This target is a two-component transcriptional regulator from *Megasphaera*, and the sequence may be just one of its domains. Such regulators are the responding half of bacterial signalling pairs.

Target sequence: MRKKVIFRLVGGGIQVEEINHILFVESNGHVQQVHTVDGSMLETRQSLLAMLQTFETLAPGQFVSPGKGYIVNQSAIHIIKSEYIEVKGHKIPLAKRKYRQFQEDYFKFIFSKDA

The binder is an antibody Fv, a heavy and a light variable domain. H: and L: mark its chains, each numbered sequentially from its own first residue; a residue with no prefix belongs to the target.

Starting binder: VH: QVQLVQSGAEVKKPGSSVKVSCKASGGSSYDNVISWVRQAPGQGLEWMGWIFLFIGFTNYAQKFQGRVIITADESSNTAYMELNSLKSEDTAVYYCAKEAYEITPGYPNTLLAYIDIWGQGTMVTVSS VL: DIVLTQTPLSLPVSLGDQASISCRSSQSFLSSGRDSRVHWYLQKPGQSPKLLIYKVSNLASGVPDRFSGSGSGTDFTLKISRVEAEDLGVYFCSQHTSGARTTFGAGTKLELK

In silico complex, binder last:
């Protein structure tokens, strides 16, 4: 099922993305950088909290925050270590206190996603 | 090399419960997934559910939802299957089995699993 | 849920015969890359099932090369080039679906004529 997300771009305009093409979101100062599967990146002033709520509505359980300033697509994770997550070669910080719970949530997601 | 050893045969009355144990030796409890499969006399194989021992996460076949409870003791690498409200049609050999699984990174990730190693089976007889 | 239909349910053979067992899935997972979730088990009389073939065509450790598996989409086949006495028993196919749920076929009994 194809679900789409609309981003309001810094500098004006909009960009439409398929939700499964979003790899992770990273805060950079006053903007959020949305990284996509094709290696491109867009910038928006939409808040991480608002984006996470939108992602949860469109793809329940697929997007999570591993730590302050980040949202990650669990479908794109291939390495989880105590201090970072790796998504398509990018290392995303993982809060140490969240490590155990993050692993559990990831495995529950992966083992449950096929319906 | 993982080996699975199950508890011994049991004879039960209708309406009672049975709890079968399955101890895994060798391998790591970190990534063990244990399935339970039963086989009534002269019948085929019927999957009941599984547990991921590390996190205690379970998944049950619809037919057994509400009657089966699968649990684990991580410290002893032992899984348990409890079947409640027993009926004569629950007479079967109950197997535990270890699953092998692979998660292939990608977009999206893919999960592949299969039953690799089977326990010796536990005969449960339900009769008045 | 997926239904796996095995044919035949009983396969009488003479030793040295070729044998072929079919497993048909009610649903194709080829487009999602999940059709490789078909596996085969042999249960000899009085024993637990044992893994024979995994991921359609891979022989489990210790399985002789007279066994082979093939198929894709909805149609999967196990073949034995020359049946030996130790091959007698019941063959089950299985397929995993979402949540690592497992479905088994009803079994094919390989027996002497």
């Amino acid at each position: 099922m194809r679900k789409k997300v609309i981003f309001r771009l810094v500098g004006g305009g909009i960009q439409v993305e398929e939700i499964n093409h979003i790899l992770f979101v990273e805060s950079n100062g006053h903007v959020q950088q949305v990284h996509t599967v094709d290696g491109s990146m867009l910038e928006t002033r939409q808040s991480l909290l608002a984006m996470l709520q939108t992602f949860e509505t469109l793809a329940p359980g697929q997007f999570v925050s591993p730590g302050k300033g980040y949202i990650v697509n669990q479908s794109a994770i291939h390495i989880i270590k105590s201090e970072y997550i790796e998504v398509k070669g990018h290392k995303i910080p993982l809060a140490k206190r969240k490590y155990r719970q993050f692993q559990e949530d990831y495995f529950k997601f992966i083992f449950s996603k096929d319906a | 090399q993982v080996q699975l050893v199950q508890s011994g045969a049991e004879v039960k009355k209708p309406g009672s419960s049975v709890k079968v144990s399955c101890k895994a030796s060798g391998g790591s409890s970190y990534d063990n997934v244990i399935s339970w499969v039963r086989q009534a006399p002269g019948q085929g194989l019927e999957w009941m559910g599984w547990i991921f021992l590390f996190i205690g996460f379970t998944n049950y076949a619809q037919k057994f939802q509400g009657r089966v409870i699968i649990t684990a003791d991580e410290s002893s690498n032992t899984a348990y299957m409890e079947l409640n409200s027993l009926k004569s049609e629950d007479t079967a050999v109950y197997y535990c089995a270890k699953e092998a699984y692979e998660i292939t990174p990608g977009y999206p990730n893919t999960l592949l699993a299969y039953i690799d190693i089977w326990g010796q089976g536990t005969m449960v007889t339900v009769s008045s | 849920d997926i239904v796996l239909t095995q044919t035949p349910l009983s396969l009488p053979v003479s030793l040295g015969d070729q044998a072929s067992i079919s497993c048909r899935s009610s649903q194709s997972f080829l487009s999602s890359g999940r059709d490789s979730r078909v596996h085969w088990y042999l249960q000899k009389p009085g024993q637990s099932p044992k893994l024979l073939i995994y991921k359609v065509s891979n022989l489990a450790s210790g399985v002789p090369d007279r066994f082979s598996g093939s198929g894709s989409g909805t149609d999967f086949t196990l073949k034995i080039s020359r049946v030996e006495a130790e091959d007698l028993g019941v063959y089950f196919c299985s397929q995993h679906t979402s949540g690592a749920r497992t479905t088994f076929g009803a079994g094919t009994k390989l027996e002497l004529k």

The site centres on a target helix running from Arg100 to Ser112, with the Lys113–Ala115 tail beside it and the stretch from Asn73 to His78 close by. It is mixed ground: greasy and aromatic at Phe107, Ile110 and Phe111, positive at Arg100 and Lys108, negative at Glu104 and Asp114. In the starting model, H:Trp50, H:Phe52, H:Tyr101 and H:Leu111 gather on Phe111, while L:Arg34 and L:Arg37 form salt bridges with Asp114.

Structures and verdicts alike are computed, not measured: a structure prediction model rates each interface, and the ratings are compared. Each mutant is built on the current lead, the best design so far.

## Trial 1: H:Val33 and the H3 loop

How would you label H:Val33→Trp + H:Tyr101→Leu + H:Ile103→Phe + H:Pro105→Leu: gain, loss or neutral? In the starting design, H:Val33 only grazes Phe111, H:Tyr101 rests on Phe111, H:Ile103 sits against Phe107 and Ile110, and H:Pro105 covers His78.

Predicted loss. The starting design remains the lead. The mutant's modelled pose is too uncertain to read new contacts from. Leucine at 101 gives up an aromatic ring that faced Phe111, which may be part of the cost, but the mutations can't be separated.

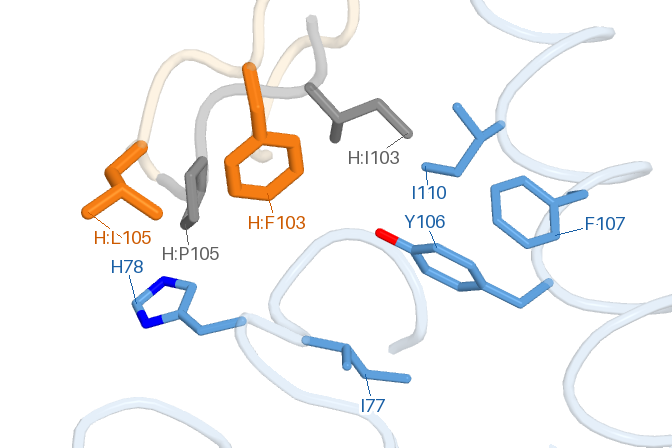
Close-up of H:Ile103→Phe and H:Pro105→Leu, with old side chains gray, new ones orange, and target residues Ile77, His78, Tyr106, Phe107 and Ile110 blue. Each close-up shows one of several predicted models, with close polar atoms joined by dashes; the text counts only contacts that most of the models share.

## Trial 2: H:Pro105 and L:Arg34

Had the designers chosen H:Pro105→His + L:Arg34→Gly, would the binder have held the target more firmly? H:Pro105 covers His78, and L:Arg34, in the first light-chain loop, makes a salt bridge with Asp114.

Yes, more firmly, by prediction, and this mutant becomes the lead. H:His105 still covers His78, while L:Gly34 touches nothing steadily. Nearby, H:Tyr107 leaves His21 for Ser75 and Ala76, L:Phe29 reaches Ala115, and L:Ala100 lets go of Phe111. Perhaps one arginine is expendable because L:Arg37 can still pair with Asp114.

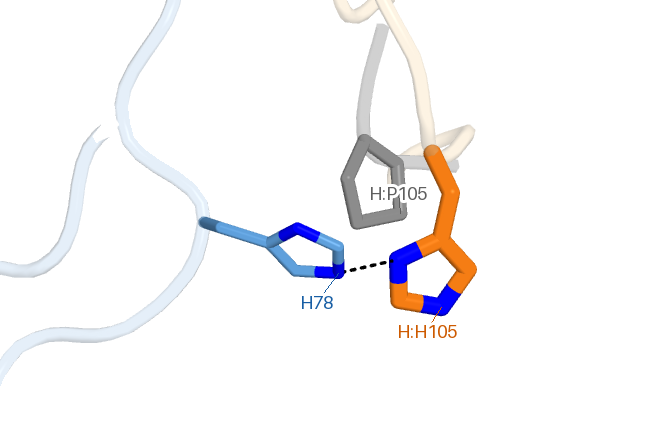
Close-up of H:Pro105→His beside target residue His78.

## Trial 3: H3 again, with L:Ser98

Does H:Tyr101→Trp + H:His105→Tyr + H:Leu112→Glu + L:Ser98→Lys improve complementarity with the target? H:Tyr101 lies on Phe111 and H:His105 on His78. H:Leu112 has no steady contact, and L:Ser98, in the third light-chain loop, hydrogen-bonds to Asp114.

No; binding is predicted to worsen, and by a wide margin. The lead is unchanged. No new contact can be read with confidence. Glutamate brings a negative charge where a greasy leucine was, a possible culprit, but nothing isolates it.

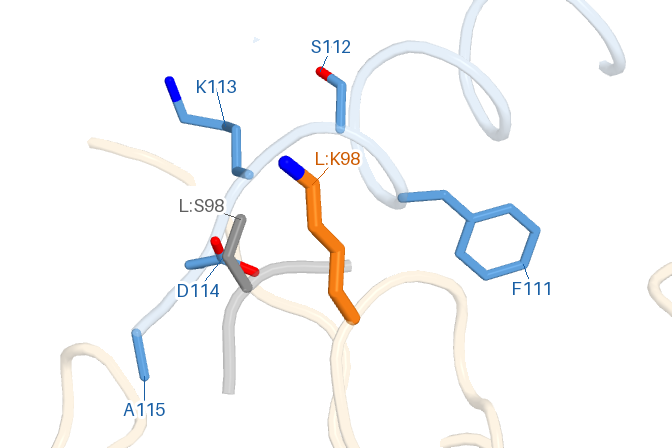
Close-up of L:Ser98→Lys near target residues Phe111, Ser112, Lys113, Asp114 and Ala115.

## Trial 4: H:Phe57, H:Glu99, H:Tyr101 and L:Ser98

Give me a call on H:Phe57→Tyr + H:Glu99→Met + H:Tyr101→Trp + L:Ser98→Lys: keep, cut or indifferent? H:Phe57, in the second heavy-chain loop, sits on Lys108. H:Glu99 touches nothing steadily, and the other two are as before, on Phe111 and Asp114.

Keep; binding is predicted to improve, and the lead changes hands. H:Trp101 now covers Phe107 as well as Phe111, and H:Tyr57 adds Phe111 to Lys108. L:Lys98 stays against Asp114 without the hydrogen bond, and H:Met99 remains idle. L:Phe29 loses Ala115. Tryptophan's larger aromatic surface probably suits this greasy patch, though it also appeared in the previous mutant, so its company matters.

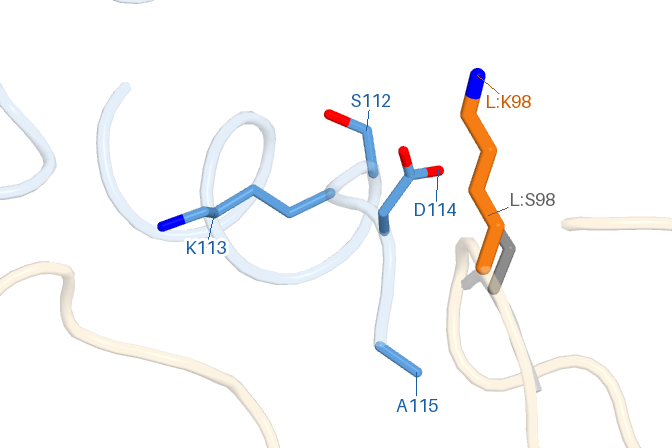
Close-up of L:Ser98→Lys near target residues Ser112, Lys113, Asp114 and Ala115.

## Trial 5: the tip of H3 and L:Ser31

Does the H:Gly106→Arg + H:Pro108→Asp + H:Leu111→Tyr + L:Ser31→Glu mutant hold on to the target more tightly? H:Gly106 brushes Ser75 and His78, and H:Pro108 brushes Ser75 and Lys113. H:Leu111 is firmly against Ile110 and Phe111, while L:Ser31 has no steady contact.

Seemingly not; its predicted grip loosens, and the lead stays put. The new contacts can't be read reliably. One guess is crowding, since arginine is far bulkier than the glycine it replaces, but the four mutations came together.

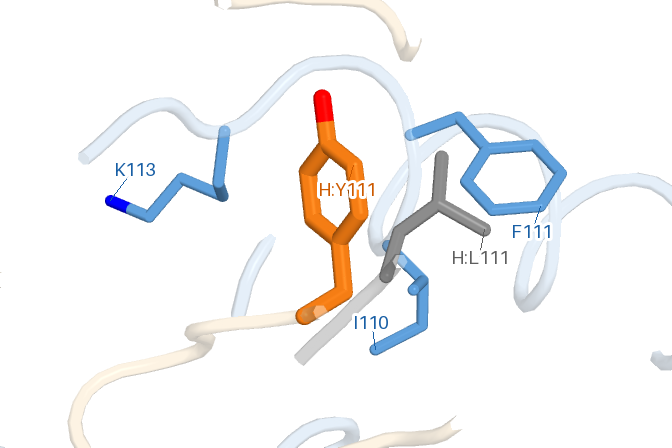
Close-up of H:Leu111→Tyr near target residues Ile110, Phe111 and Lys113.

## Trial 6: H:Tyr30, H:Ile103, H:Leu111 and L:Gly99

Does H:Tyr30→Phe + H:Ile103→His + H:Leu111→Met + L:Gly99→Ala do anything to binding at all? H:Tyr30 is idle. H:Ile103 presses on Tyr106 and Ile110, H:Leu111 on Ile110 and Phe111, and L:Gly99 only grazes Phe111 and Lys113.

Yes, it is predicted to weaken it, so the lead survives. H:His103 gains a hydrogen bond to Tyr106 but loses Ile110, as does H:Met111. H:Trp101 also slips off Phe111. On the light chain, L:Ala99 (through its backbone) and L:Thr97 gain hydrogen bonds to Asp114. The new polar contacts may not repay the greasy ones lost around Ile110.

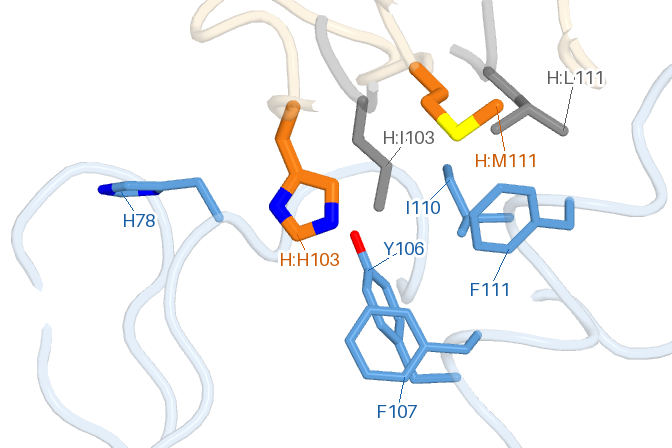
Close-up of H:Ile103→His and H:Leu111→Met near target residues His78, Tyr106, Phe107, Ile110 and Phe111.

## Trial 7: H:Tyr57, H:Ile103 and L:Gly99

How would you label H:Tyr57→Phe + H:Ile103→Val + L:Gly99→Leu? H:Tyr57 lies on Lys108 and Phe111, H:Ile103 on Tyr106 and Ile110, and L:Gly99 barely meets Phe111 and Lys113.

Loss, and a large one by prediction. The lead holds. The pose is too unsure to show what the new side chains do. Leucine is much bulkier than glycine, so crowding at L:99 is one possibility among several.

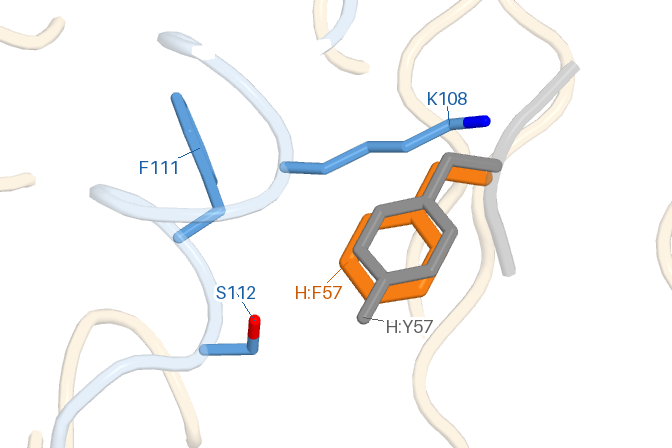
Close-up of H:Tyr57→Phe near target residues Lys108, Phe111 and Ser112.

## Trial 8: H:Asn32, L:His96 and L:Ala100

Had H:Asn32→Leu + L:His96→Ile + L:Ala100→Val been chosen, would the binder have held on more firmly? None of the three original residues makes steady contact with the target in the current lead.

Yes, more firmly, the model predicts, and the mutant takes over as lead. L:Val100 now sits against Phe111, while H:Leu32 and L:Ile96 still touch nothing steadily. Valine is a little larger than alanine and just as nonpolar, which probably suits Phe111; what the other two contribute is unclear.

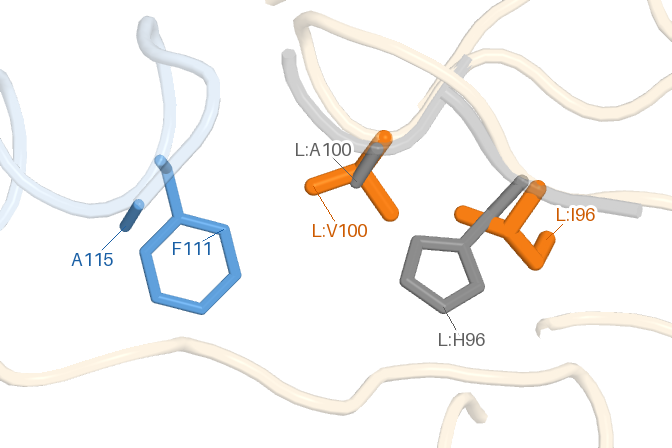
Close-up of L:Ala100→Val and L:His96→Ile near target residues Phe111 and Ala115.

## Trial 9: H:Phe52 and H:His105

Does H:Phe52→Val + H:His105→Leu improve complementarity at the interface? H:Phe52, in the second heavy-chain loop, spans Phe107 and Phe111, and H:His105 covers His78.

No; binding is predicted to worsen, and the lead is kept. H:Val52 merely grazes Phe107, though H:Leu105 still covers His78. H:Tyr107 drifts too, losing its hydrogen bonds to Asn73 and the backbone of Asn20 and meeting Lys88 instead. Valine is smaller and has no ring, so it likely leaves the target's aromatic pair less covered.

## Trial 10: H:Thr110 and L:Lys98

Keep, cut or indifferent: what is your call on H:Thr110→Pro + L:Lys98→Met? H:Thr110 has no steady contact, and L:Lys98 lies against Asp114.

Cut; binding is predicted to worsen greatly. The lead stands. No trustworthy contacts emerge. Proline stiffens the backbone, which may disturb the H3 loop around it, but the methionine could share the blame.

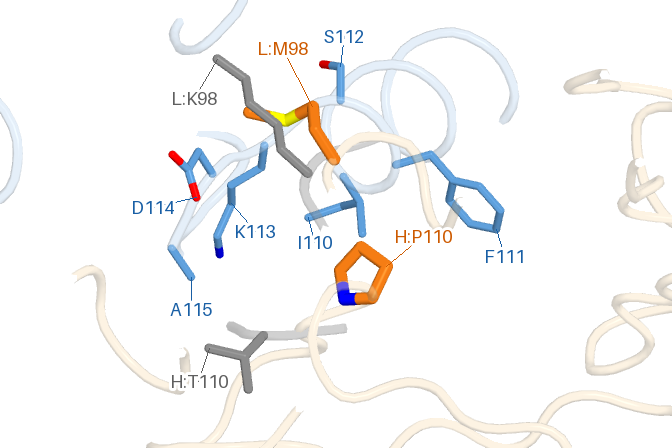
Close-up of L:Lys98→Met and H:Thr110→Pro near target residues Ile110, Phe111, Ser112, Lys113, Asp114 and Ala115.

## Trial 11: H:Phe54, H:Thr110 and H:Leu111

Does the H:Phe54→Arg + H:Thr110→Tyr + H:Leu111→His mutant grip the target more tightly? H:Phe54 covers Arg100 and Phe107, and its backbone hydrogen-bonds to Arg100. H:Thr110 is idle, and H:Leu111 sits on Ile110 and Phe111.

Seemingly not; its predicted grip loosens badly, and the lead is untouched. The new arrangement is too uncertain to describe. Arginine at H:54 would bring a positive charge towards the target's own Arg100, so repulsion is a reasonable suspicion.

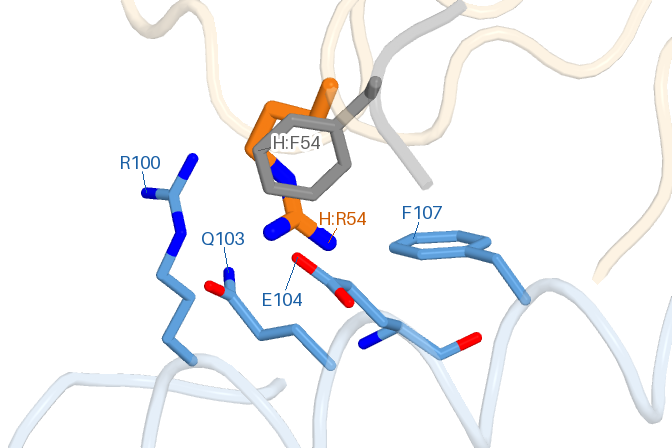
Close-up of H:Phe54→Arg near target residues Arg100, Gln103, Glu104 and Phe107.

## Trial 12: H:Asn109, H:Leu111 and L:Lys98

Does H:Asn109→Leu + H:Leu111→Ser + L:Lys98→Pro do anything to binding? H:Asn109 is busy: its backbone bonds with that of Ser75, and its side chain hydrogen-bonds to the backbones of Ser75 and Ile77. H:Leu111 covers Ile110 and Phe111, and L:Lys98 touches Asp114.

Yes, it is predicted to weaken it severely. The lead remains. New contacts can't be read, but a leucine side chain cannot form hydrogen bonds, so those from H:109 would probably be lost.

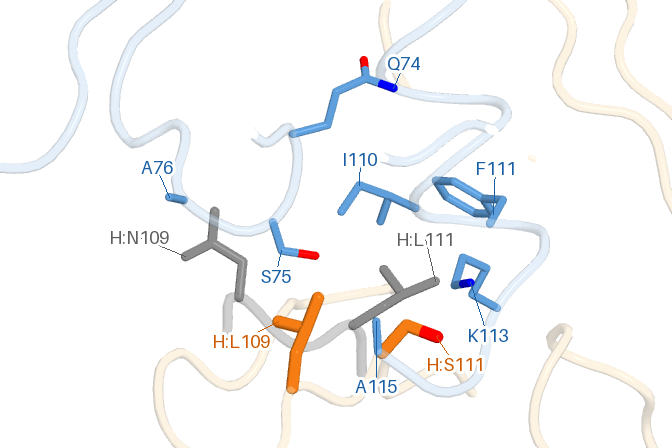
Close-up of H:Asn109→Leu and H:Leu111→Ser, laid onto the earlier design's pose, near target residues Gln74, Ser75, Ala76, Ile110, Phe111, Lys113 and Ala115.

## Trial 13: H:Tyr30, H:Glu102 and L:Ser31

Gain, loss or neutral: how would you label H:Tyr30→Arg + H:Glu102→Arg + L:Ser31→Asn? All three original residues lack steady contact with the target.

Gain, by prediction, and this mutant becomes the lead. L:Asn31 now rests on Ala115, H:Arg30 just brushes Gln103, and H:Arg102 stays clear. The unmutated H:Asn109 picks up a hydrogen bond to Tyr106. Asparagine's longer side chain may be what lets L:31 reach the tail, but the contacts don't say how much each mutation adds.

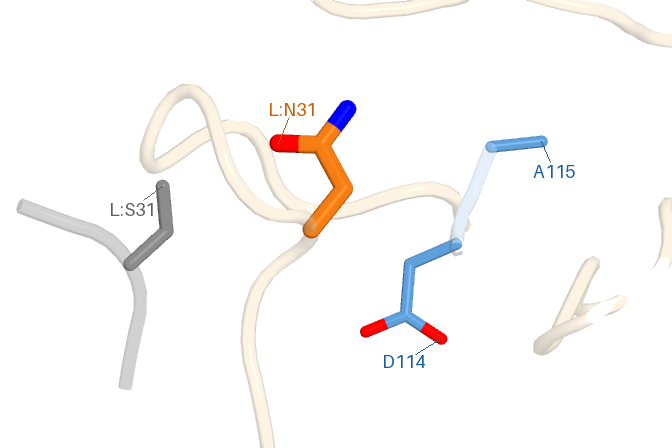
Close-up of L:Ser31→Asn, with the old binder laid onto the new pose, near target residues Asp114 and Ala115.

## Trial 14: H:Phe52, H:Trp101, H:Asn109 and L:Ser32

Had H:Phe52→Leu + H:Trp101→Tyr + H:Asn109→Asp + L:Ser32→Phe been chosen, would the hold be firmer? H:Phe52 and H:Trp101 both cover Phe107 and Phe111. H:Asn109 is hydrogen-bonded to Ser75, Ile77, Tyr106 and Lys113, while L:Ser32 is idle.

No, less firm, the model predicts, and the lead stays. H:Leu52 and H:Tyr101 keep their partners and L:Phe32 finds none, but H:Asp109 loses every steady contact. A new salt bridge from H:Glu74 to Arg100 and a hydrogen bond from H:His105 to the backbone of Ile77 don't make up for it. Aspartate is about asparagine's size but negatively charged, and that charge may be unwelcome here.

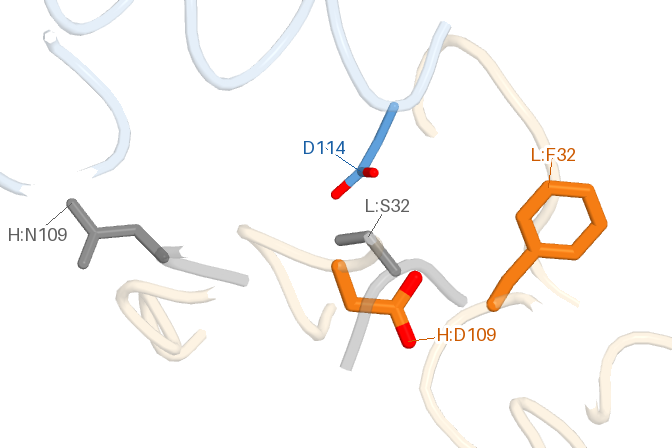
Close-up of H:Asn109→Asp and L:Ser32→Phe, with the old binder laid onto the new pose, near target residue Asp114.

## Trial 15: H:Tyr57 and three light-chain positions

Does H:Tyr57→Phe + L:Gly33→Asp + L:Leu59→Arg + L:Lys98→Ser improve complementarity? H:Tyr57 sits on Lys108, L:Gly33 and L:Leu59 are idle, and L:Lys98 only skims Ser112, Lys113 and Asp114.

No; binding is predicted to be about unchanged, so the mutant is not carried forward. H:Phe57 still covers Lys108, L:Ser98 hydrogen-bonds to Asp114, and the other two remain idle. Phenylalanine keeps the aromatic ring, so the tyrosine's hydroxyl probably matters little.

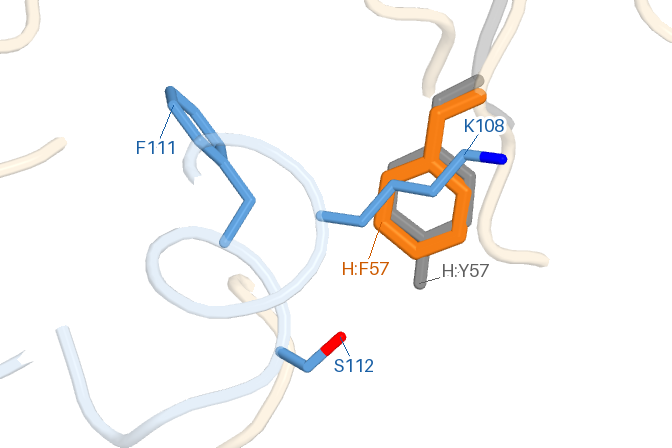
Close-up of H:Tyr57→Phe near target residues Lys108, Phe111 and Ser112.

## Trial 16: H:Trp101, H:His105, H:Asn109 and L:Gly99

Give me a call on H:Trp101→Tyr + H:His105→Gln + H:Asn109→Tyr + L:Gly99→Thr. H:Trp101 covers Phe107 and Phe111, H:His105 covers His78, H:Asn109 holds its hydrogen-bond network, and L:Gly99 shares a backbone-to-backbone bond with Lys113.

Cut; binding is predicted to worsen greatly, and the lead is kept. H:Tyr101 retains only Phe111, and H:Gln105 has no steady contact. H:Tyr109 keeps its backbone bond to Ser75 and spreads over Ala76, Ile77 and His78, but loses its links to Tyr106 and Lys113. L:Thr99 swaps Lys113 for Ser112. Tyrosine is much larger than asparagine and may simply not fit the same role.

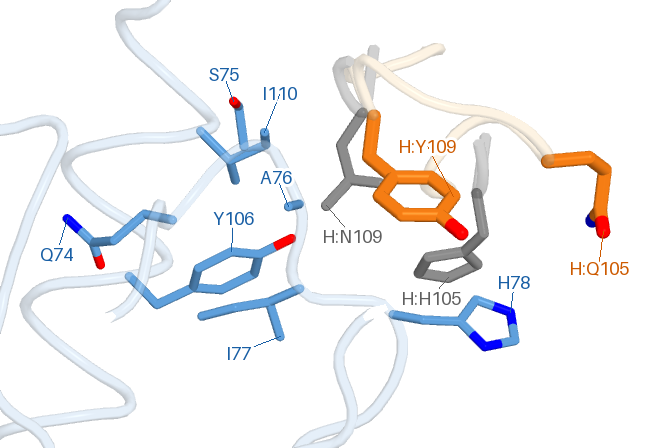
Close-up of H:Asn109→Tyr and H:His105→Gln near target residues Gln74, Ser75, Ala76, Ile77, His78, Tyr106 and Ile110.

## Trial 17: H:His105, H:Ala113 and L:Lys98

Does the H:His105→Tyr + H:Ala113→Val + L:Lys98→Pro mutant hold on more tightly? H:His105 covers His78, H:Ala113 is idle, and L:Lys98 skims Ser112, Lys113 and Asp114.

Seemingly not; its predicted grip loosens, and the lead is unchanged. Yet H:Tyr105 still covers His78, H:Val113 stays idle, and L:Pro98 skims the same residues as before. The contacts don't explain this result.

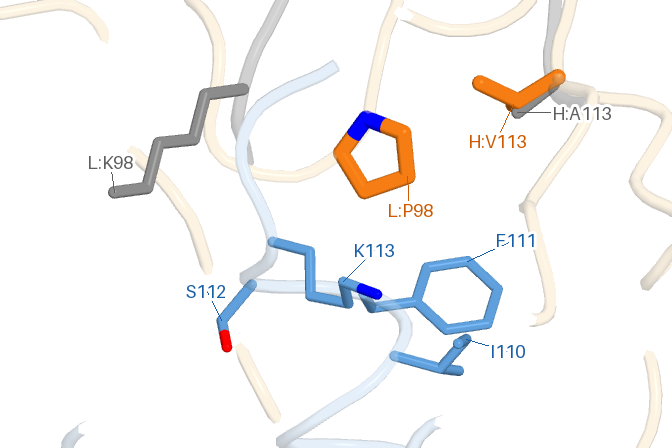
Close-up of L:Lys98→Pro and H:Ala113→Val, with the old binder laid onto the new pose, near target residues Ile110, Phe111, Ser112 and Lys113.

## What this target wants

The overall best is the mutant from Trial 13, predicted to be far better than the start, with a modelled interface of moderate confidence.

Final binder: VH: QVQLVQSGAEVKKPGSSVKVSCKASGGSSRDLVISWVRQAPGQGLEWMGWIFLFIGYTNYAQKFQGRVIITADESSNTAYMELNSLKSEDTAVYYCAKMAWRITHGYPNTLLAYIDIWGQGTMVTVSS VL: DIVLTQTPLSLPVSLGDQASISCRSSQSFLNSGGDSRVHWYLQKPGQSPKLLIYKVSNLASGVPDRFSGSGSGTDFTLKISRVEAEDLGVYFCSQITKGVRTTFGAGTKLELK

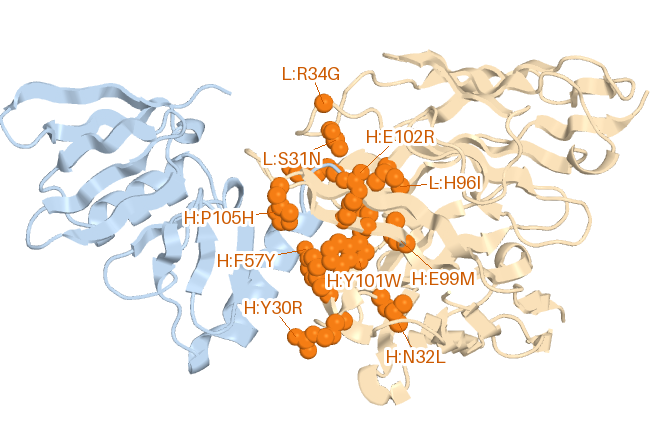
The whole final complex, target pale blue and binder pale orange, with the side chains that differ from the start shown as orange spheres.

So what do the predictions favor? First, a greasy, largely aromatic cover over Phe107, Ile110 and Phe111. H:Phe52 and H:Trp101 supply rings, H:Ile103 and H:Leu111 supply nonpolar bulk, and L:Val100 adds a little more. Every replacement tried at H:103 or H:111 came in a losing mutant, always with other mutations. At H:57 an aromatic residue seems enough, since phenylalanine and tyrosine fared alike in Trial 15.

Second, keep asparagine at H:109. Leucine, aspartate and tyrosine there all came in losing mutants, and the hydrogen bonds to the stretch around Ser75 and Ile77 are the likely reason. H:Tyr107, never mutated, anchors the same side through Asn20 and Asn73. Histidine looks like the best choice tried at H:105, although leucine and tyrosine also cover His78.

Third, meet the tail lightly. L:Arg37 pairs with Asp114 and was never tested, L:Asn31 touches Ala115, and glycine at L:99 looks safer than anything larger. L:98 accepts lysine or serine, while methionine and proline appeared only in losing mutants.

What should you avoid? The predictions speak against arginine at H:54, facing Arg100, and against proline or tyrosine at H:110. These came in company too, so treat them as cautions rather than rules.